Client: How does this minibinder sit on its target, a phage integrase from Enterobacterales?

Target sequence: MKLSHADMRWNELMDEYFFCRSVRVATEWSYLKVLNGFRKFVGETLLPEDIRQQHVREWKREVLKKQNRSTHTWNNKVRHMRAIFNFACSSTLLNLSENPFDGMSDRKRNVRKH

Starting design: SPSFVASVFRAVYNGSPPREVFQAIASLLSRMDEEDAAGDAASEDDAEGEADLLEFLASVVQAYLQQHPQSEEDLRLAQEILDEIERRQQQ

Folding the sequences together gives this model.
Amino acid sequence: MKLSHADMRWNELMDEYFFCRSVRVATEWSYLKVLNGFRKFVGETLLPEDIRQQHVREWKREVLKKQNRSTHTWNNKVRHMRAIFNFACSSTLLNLSENPFDGMSDRKRNVRKH
Amino acid sequence: SPSFVASVFRAVYNGSPPREVFQAIASLLSRMDEEDAAGDAASEDDAEGEADLLEFLASVVQAYLQQHPQSEEDLRLAQEILDEIERRQQQ
Repeated sequence: MKLSHADMRWNELMDEYFFCRSVRVATEWSYLKVLNGFRKFVGETLLPEDIRQQHVREWKREVLKKQNRSTHTWNNKVRHMRAIFNFACSSTLLNLSENPFDGMSDRKRNVRKH
Repeated sequence: SPSFVASVFRAVYNGSPPREVFQAIASLLSRMDEEDAAGDAASEDDAEGEADLLEFLASVVQAYLQQHPQSEEDLRLAQEILDEIERRQQQ
């Protein structure tokens, strides 16, 4: 199997993230699942340092509107990705100064029953 | 220092022989045993993540058993893996 340059860069980021965070295997699986879903949506050729808020807003529309997922589901995905990108921003591994997932969570709203 | 989960994915993605895939899965399960023995508090992600992971690992083992000839040793390893997965799913 051939790994692309993008695959290698994402793997490098996630290997370092999990090394520094000492997480349980089950938590690691949860993060990798969310990441895989994001990469499939934005294009697997994009590098971690190429991700912008515009990509995240498009993903939000996909998850909430096209896939009709709950705000709880969306906020959970943002929580995972924000944690990864906070690490990426604080690391010298990537040339990334802004976390593209900042401010992307939705507040839970009271829905009036009819 | 690739993660235990990444090691399983890479073995499957590379089309590795059953022994290598089963050994990687066994190592991942042993790491989970080590985590349990250490007594670390589970995070809110751990319970849902473990259930999903166990289902995935069982599906990988079963797919490999259907698609590849197996040595007697590899069949025993696969059965040990499936038994451990089932045990964990029942806790």

Consultant: All structures and outcomes here are computed, with no measurements behind them. The binder's Val5 and Phe9 in helix 1 join Leu53 and Phe56 in helix 3 around target Trp29. From helix 2, Leu28, Arg31, Met32 and Glu35 meet target Val25. Salt bridges reach target Asp15, Arg24, Lys33 and Arg79. Each variant is compared with the parent sequence, the best design so far.

Client: What happens with Met32Gln + Leu53Lys?

Consultant: The pair is predicted to be highly damaging. Met32 covers target Val25 and Leu53 covers target Trp29, whereas the variant has no reliable placement. Polar replacements probably suit these greasy surfaces poorly, though their effects cannot be separated.

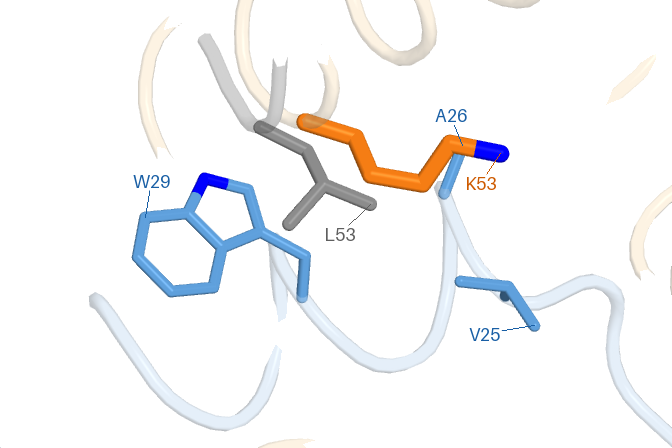
Leu53Lys overlaid on the parent pose near target Val25, Ala26 and Trp29, with the old side chain gray, the new orange and the target blue. The close-ups each come from a single predicted structure, whose polar contacts are dashed; the discussion ignores those that don't recur across predictions.

Client: And Arg10Asn + Glu35Trp + Phe56Leu?

Consultant: This is computed to be very unfavorable, with no dependable pose. It replaces Arg10, which pairs with target Asp15; Glu35, which hydrogen-bonds to the backbone of target Val25; and Phe56, beside target Trp29. Any could contribute.

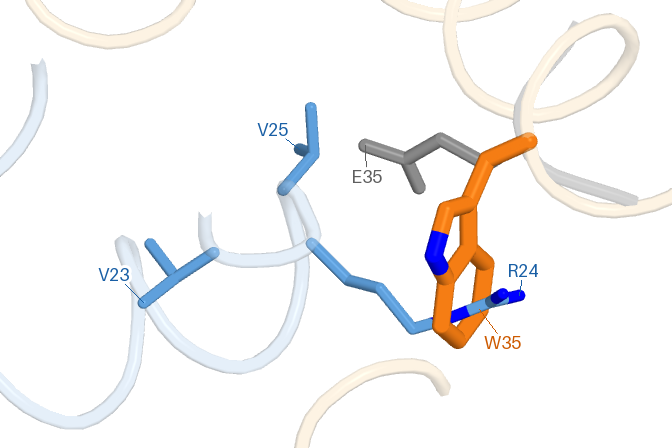
Glu35Trp overlaid on the parent pose beside target Val23, Arg24 and Val25.

Client: What about Glu35Ser alone?

Consultant: It is predicted to be severely deleterious. Glu35 lies against target Arg24 and Val25 while making its backbone bond, and with serine no convincing pose emerges. Serine is probably too short to do that job.

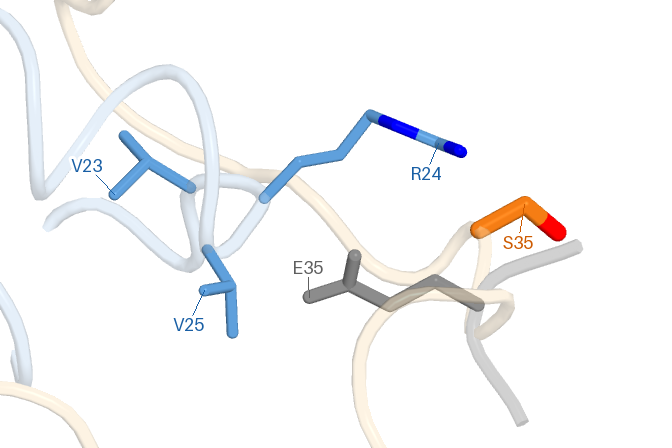
Glu35Ser overlaid on the parent pose beside target Val23, Arg24 and Val25.

Client: And Phe56Leu alone?

Consultant: That is predicted to be neutral, so the parent sequence stays. Leucine still meets target Trp29, suggesting that a hydrophobic side chain suffices without a ring.

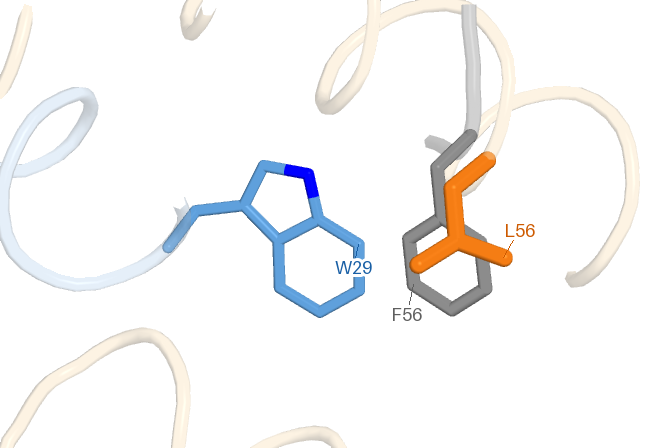
Phe56Leu beside target Trp29.

Client: How does Pro2Asn + Ala42Met fare?

Consultant: It is predicted to be tolerated, but is not kept. Both sit in peripheral loops: position 2 loses a glancing contact with target Asp15, and position 42 still just grazes target Arg24.

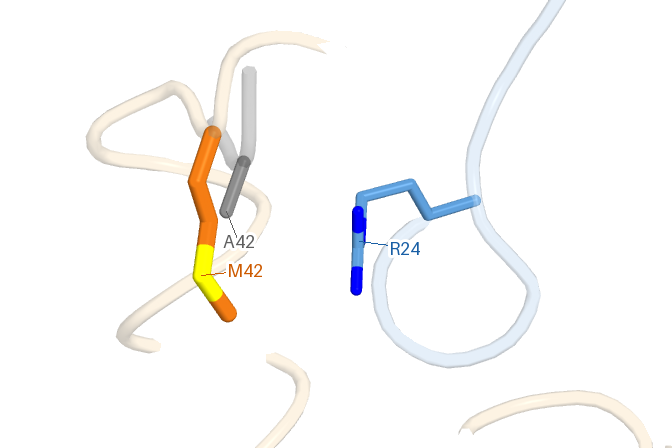
Ala42Met near target Arg24.

Client: What does Gly49Glu do?

Consultant: It is predicted to be strongly advantageous and enters the parent sequence. Glycine in helix 3 scarcely reaches target Ala26, Trp29 and Ser30. Glutamate rests against all three and forms a salt bridge with target Lys33. Filling that space with a complementary charge apparently outweighs the links that Asp36 and Asp40 lose to target Arg24.

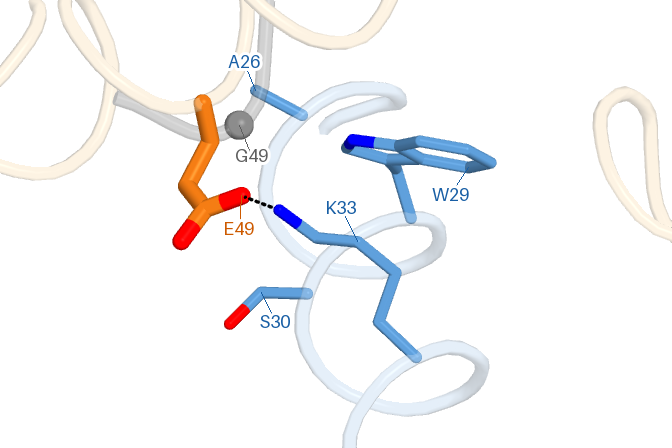
Gly49Glu among target Ala26, Trp29, Ser30 and Lys33.

Client: What about Ser3Gly + Asn14Ala?

Consultant: The pair is computed to be favorable and is carried forward. Position 3 gives up target Phe18 and a hydrogen bond to target Glu28, which now bonds to the backbone of Phe4. Position 14 goes from grazing target Met1 to a backbone hydrogen bond with it. Smaller side chains may let the main chain settle closer.

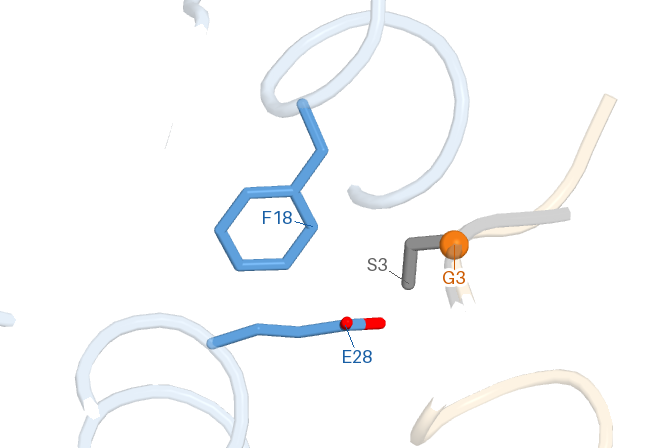
Ser3Gly near target Phe18 and Glu28.

Client: And Glu35Ile + Glu49Asp?

Consultant: This is predicted to be highly deleterious. The binder adopts another pose: Ile35 lacks the bond to target Val25, and Asp49 pairs with target Lys77 instead of Lys33. The glutamates may help fix its orientation.

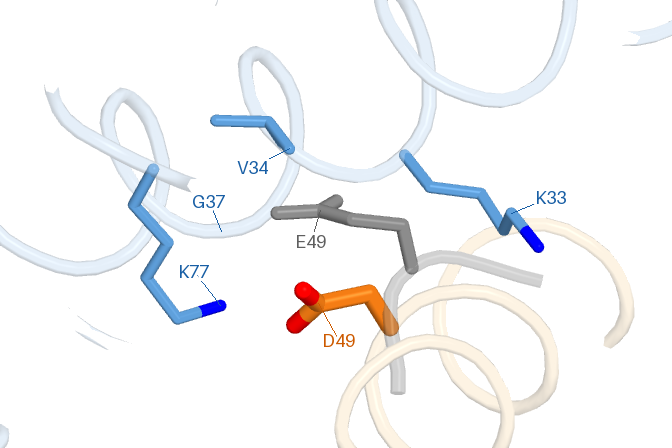
Glu49Asp near target Lys33 and Lys77, with the old binder overlaid on the new pose.

Client: What comes of Met32Asp + Glu35Gly + Glu49Arg?

Consultant: Together they are computed to be very unfavorable. The binder shifts, positions 32 and 35 release target Val25, and Arg49 meets target Ala26 without the former salt bridge. Lost hydrophobic cover and reversed charge near target Lys33 are plausible causes.

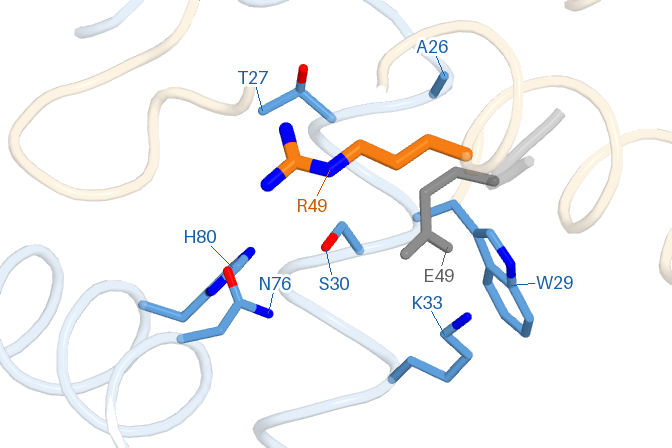
Glu49Arg with target Ala26, Trp29, Ser30 and Lys33.

Client: How about Phe4Pro + Phe9Met + Asp52Ser?

Consultant: This set is predicted to be beneficial and joins the parent sequence. Pro4 loses the backbone bond to target Glu28, while Met9 keeps phenylalanine's contacts with target Trp29 and Leu32. Ser52 still hydrogen-bonds to target Trp29 and trades a salt bridge with target Lys33 for a hydrogen bond. Asp40 gains a salt bridge to target Arg24. These mixed changes do not clearly explain the gain.

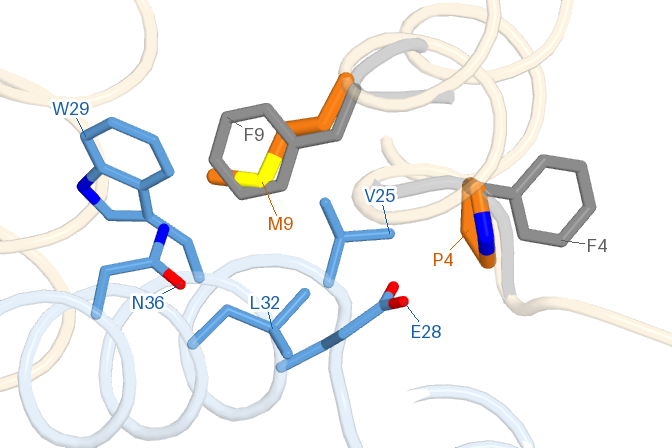
Phe9Met and Phe4Pro near target Val25, Glu28, Trp29 and Leu32.

Client: And Met32Arg + Asp46Glu + Leu53Phe?

Consultant: The variant is predicted to be severely damaging. Arg32 still touches target Val25, and Phe53 reaches it as well as target Trp29, but positions 40 and 46 lose their salt bridges to target Arg24. Added bulk may disturb the fit.

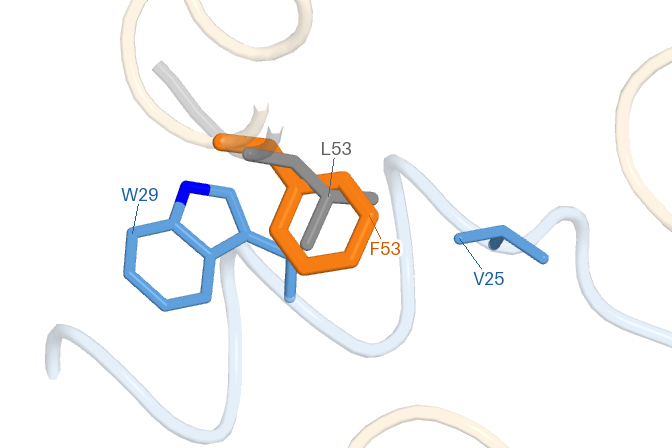
Leu53Phe beside target Val25 and Trp29.

Client: What of Pro4Ala + Asp46Glu + Glu50Lys?

Consultant: It is computed to be unfavorable. Ala4 restores the backbone bond to target Glu28, and Glu46 keeps the bridge to target Arg24. However, position 50, formerly grazing target Ala26, now puts positive charge near that arginine, probably causing repulsion.

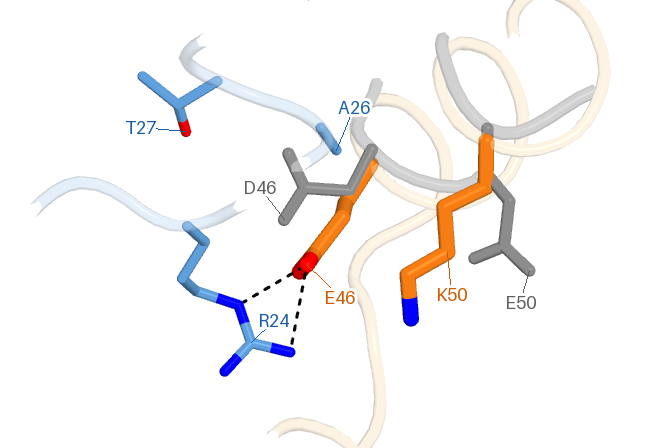
Asp46Glu and Glu50Lys near target Arg24, Ala26 and Thr27.

Client: And Leu28Tyr + Asp46Gly?

Consultant: That pair is predicted to be strongly deleterious. Leu28's contact with target Val25 and Asp46's bridge to target Arg24 both vanish, and neither replacement finds a steady partner. Either loss could matter.

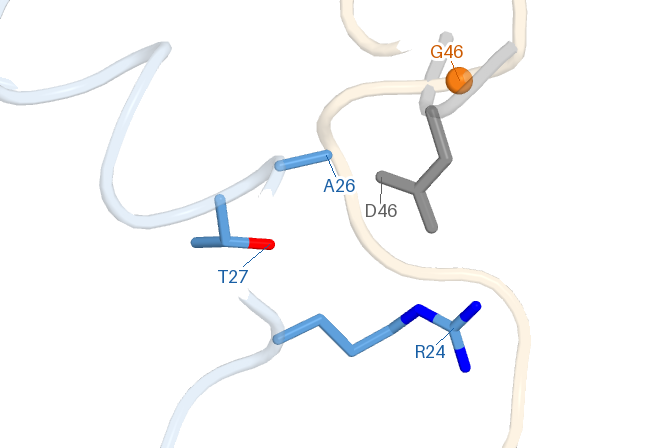
Asp46Gly near target Arg24, Ala26 and Thr27.

Client: What happens with Glu35Phe + Ala42Arg + Leu53Met?

Consultant: It is computed to be highly unfavorable. In a different pose, Phe35 touches target Val25 without glutamate's hydrogen bond, position 42 moves from target Arg24 toward the like-charged target Lys33, and Met53 extends beyond target Trp29. New hydrophobic contacts apparently cannot replace the polar anchor.

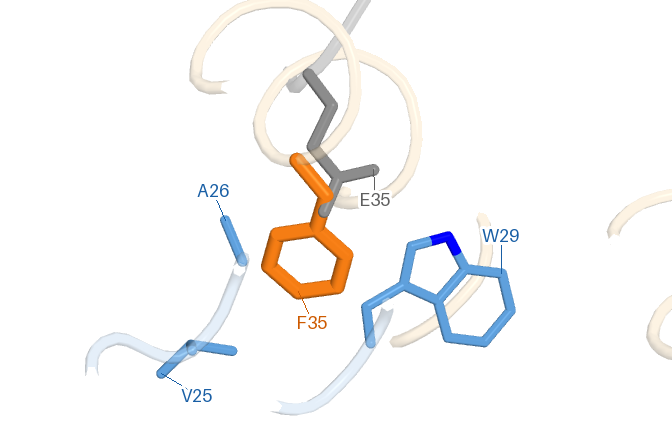
Glu35Phe near target Val25, Ala26 and Trp29, with the old binder overlaid on the new pose.

Client: How about Asp40Ala?

Consultant: The edit is predicted to be neutral and is not kept. It removes a loop salt bridge to target Arg24, perhaps dispensable because Asp46 also pairs with that arginine.

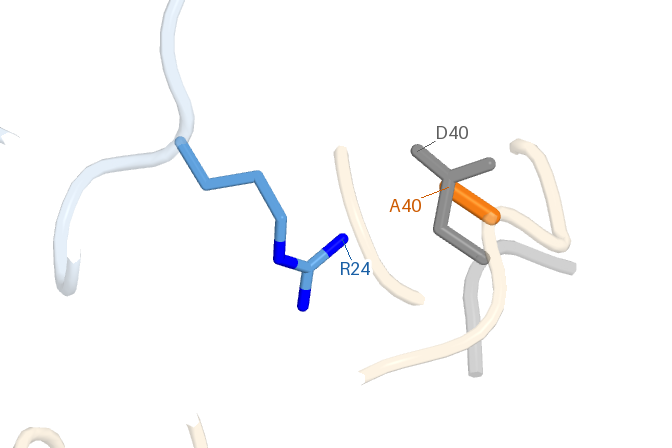
Asp40Ala near target Arg24.

Client: And Met32Phe + Glu50Gln + Leu53Ser?

Consultant: These are predicted to be very damaging together. The pose slips, and position 50 loses its faint contact with target Ala26. Phe32 and Ser53 still meet target Val25 and Trp29 respectively, but small, polar serine probably covers the ring poorly.

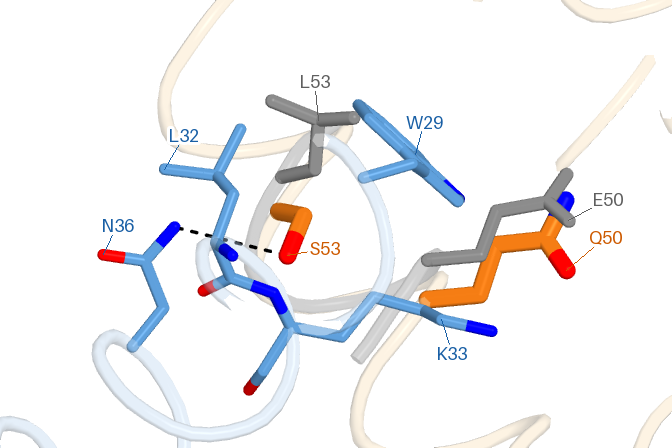
Leu53Ser and Glu50Gln near target Trp29 and Lys33, with the old binder overlaid on the new pose.

Client: What about Tyr13Gly + Asp46Glu?

Consultant: This is predicted to be tolerated, leaving the parent sequence unchanged. Position 13 loses most contact with target Met1 and Leu3, while Glu46 keeps the bridge to target Arg24 and adds a hydrogen bond to target Thr27. Both effects may be small, or they may cancel.

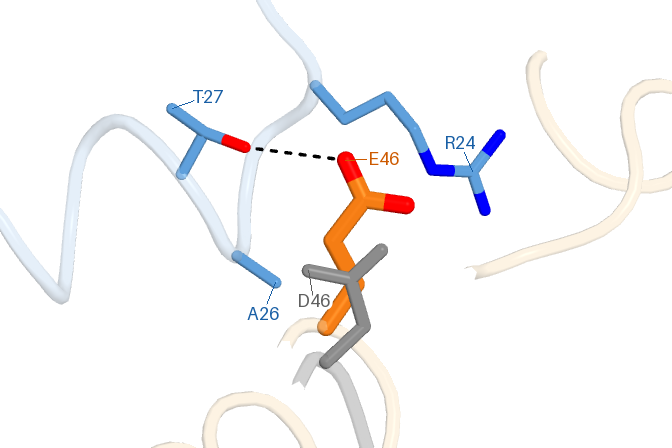
Asp46Glu near target Arg24, Ala26 and Thr27.

Client: And Pro2Lys?

Consultant: It is predicted to be neutral, so proline stays. Either residue merely brushes target Asp15, and lysine forms no salt bridge.

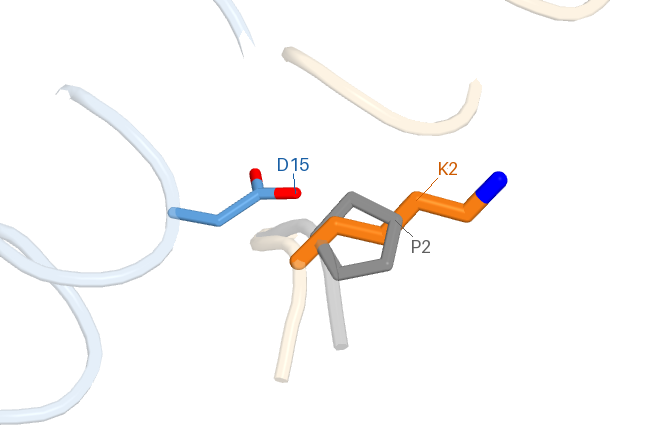
Pro2Lys near target Asp15.

Client: What does Ala14Val + Glu49Asp + Leu53Trp do?

Consultant: It is computed to be strongly unfavorable. Position 14 goes from grazing target Met1 to meeting target Leu3, Asp49 retains target Ser30 and Lys33 but lacks the backbone bond to target Trp29, and Trp53 adds target Val25. The contacts hardly explain so large a drop, though shorter reach or crowding may contribute.

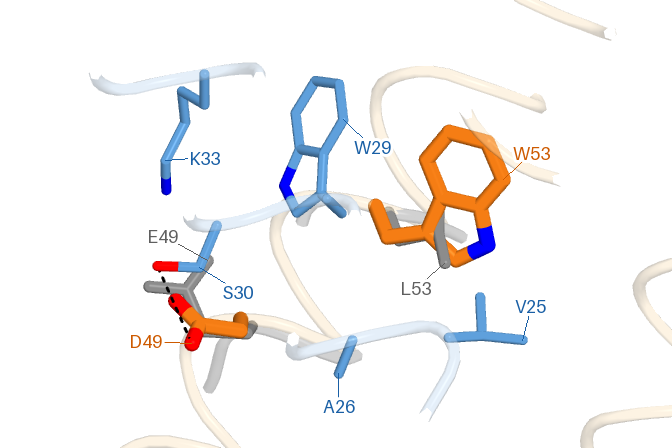
Glu49Asp and Leu53Trp among target Val25, Trp29, Ser30 and Lys33.

Client: Which design comes out best?

Consultant: The one carrying Ser3Gly + Phe4Pro + Phe9Met + Asn14Ala + Gly49Glu + Asp52Ser. It is computed to be far more favorable than the start, with a confidently modelled interface.

Final design: SPGPVASVMRAVYAGSPPREVFQAIASLLSRMDEEDAAGDAASEDDAEEEASLLEFLASVVQAYLQQHPQSEEDLRLAQEILDEIERRQQQ

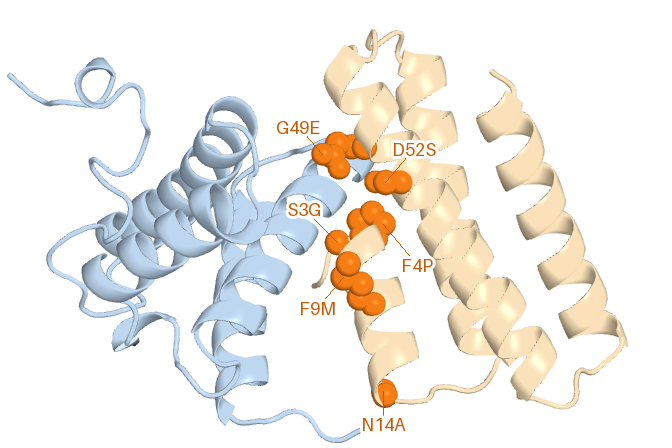
The final complex, with the target pale blue, the binder pale orange and side chains that differ from the start as orange spheres.

Client: So what does this target want from a binder?

Consultant: The predictions favor hydrophobic cover held in place by long acidic side chains. Leu28 and Met32 cover target Val25, while Val5, Met9, Leu53 and Phe56 surround target Trp29, with leucine also acceptable at 56. Single edits give the clearest support to Glu35, reaching the backbone of target Val25, and Glu49, reaching target Ser30 and Lys33. An acid at 46 complements target Arg24, and Arg10 complements target Asp15, while loop positions 2 and 40 are more forgiving.

The predictions disfavor replacing Glu35. On the weaker evidence of combined edits, they also disfavor shortening Glu49 or reversing its charge, putting polar or bulkier residues at 32 and 53, and bringing positive charge near target Arg24 or Lys33.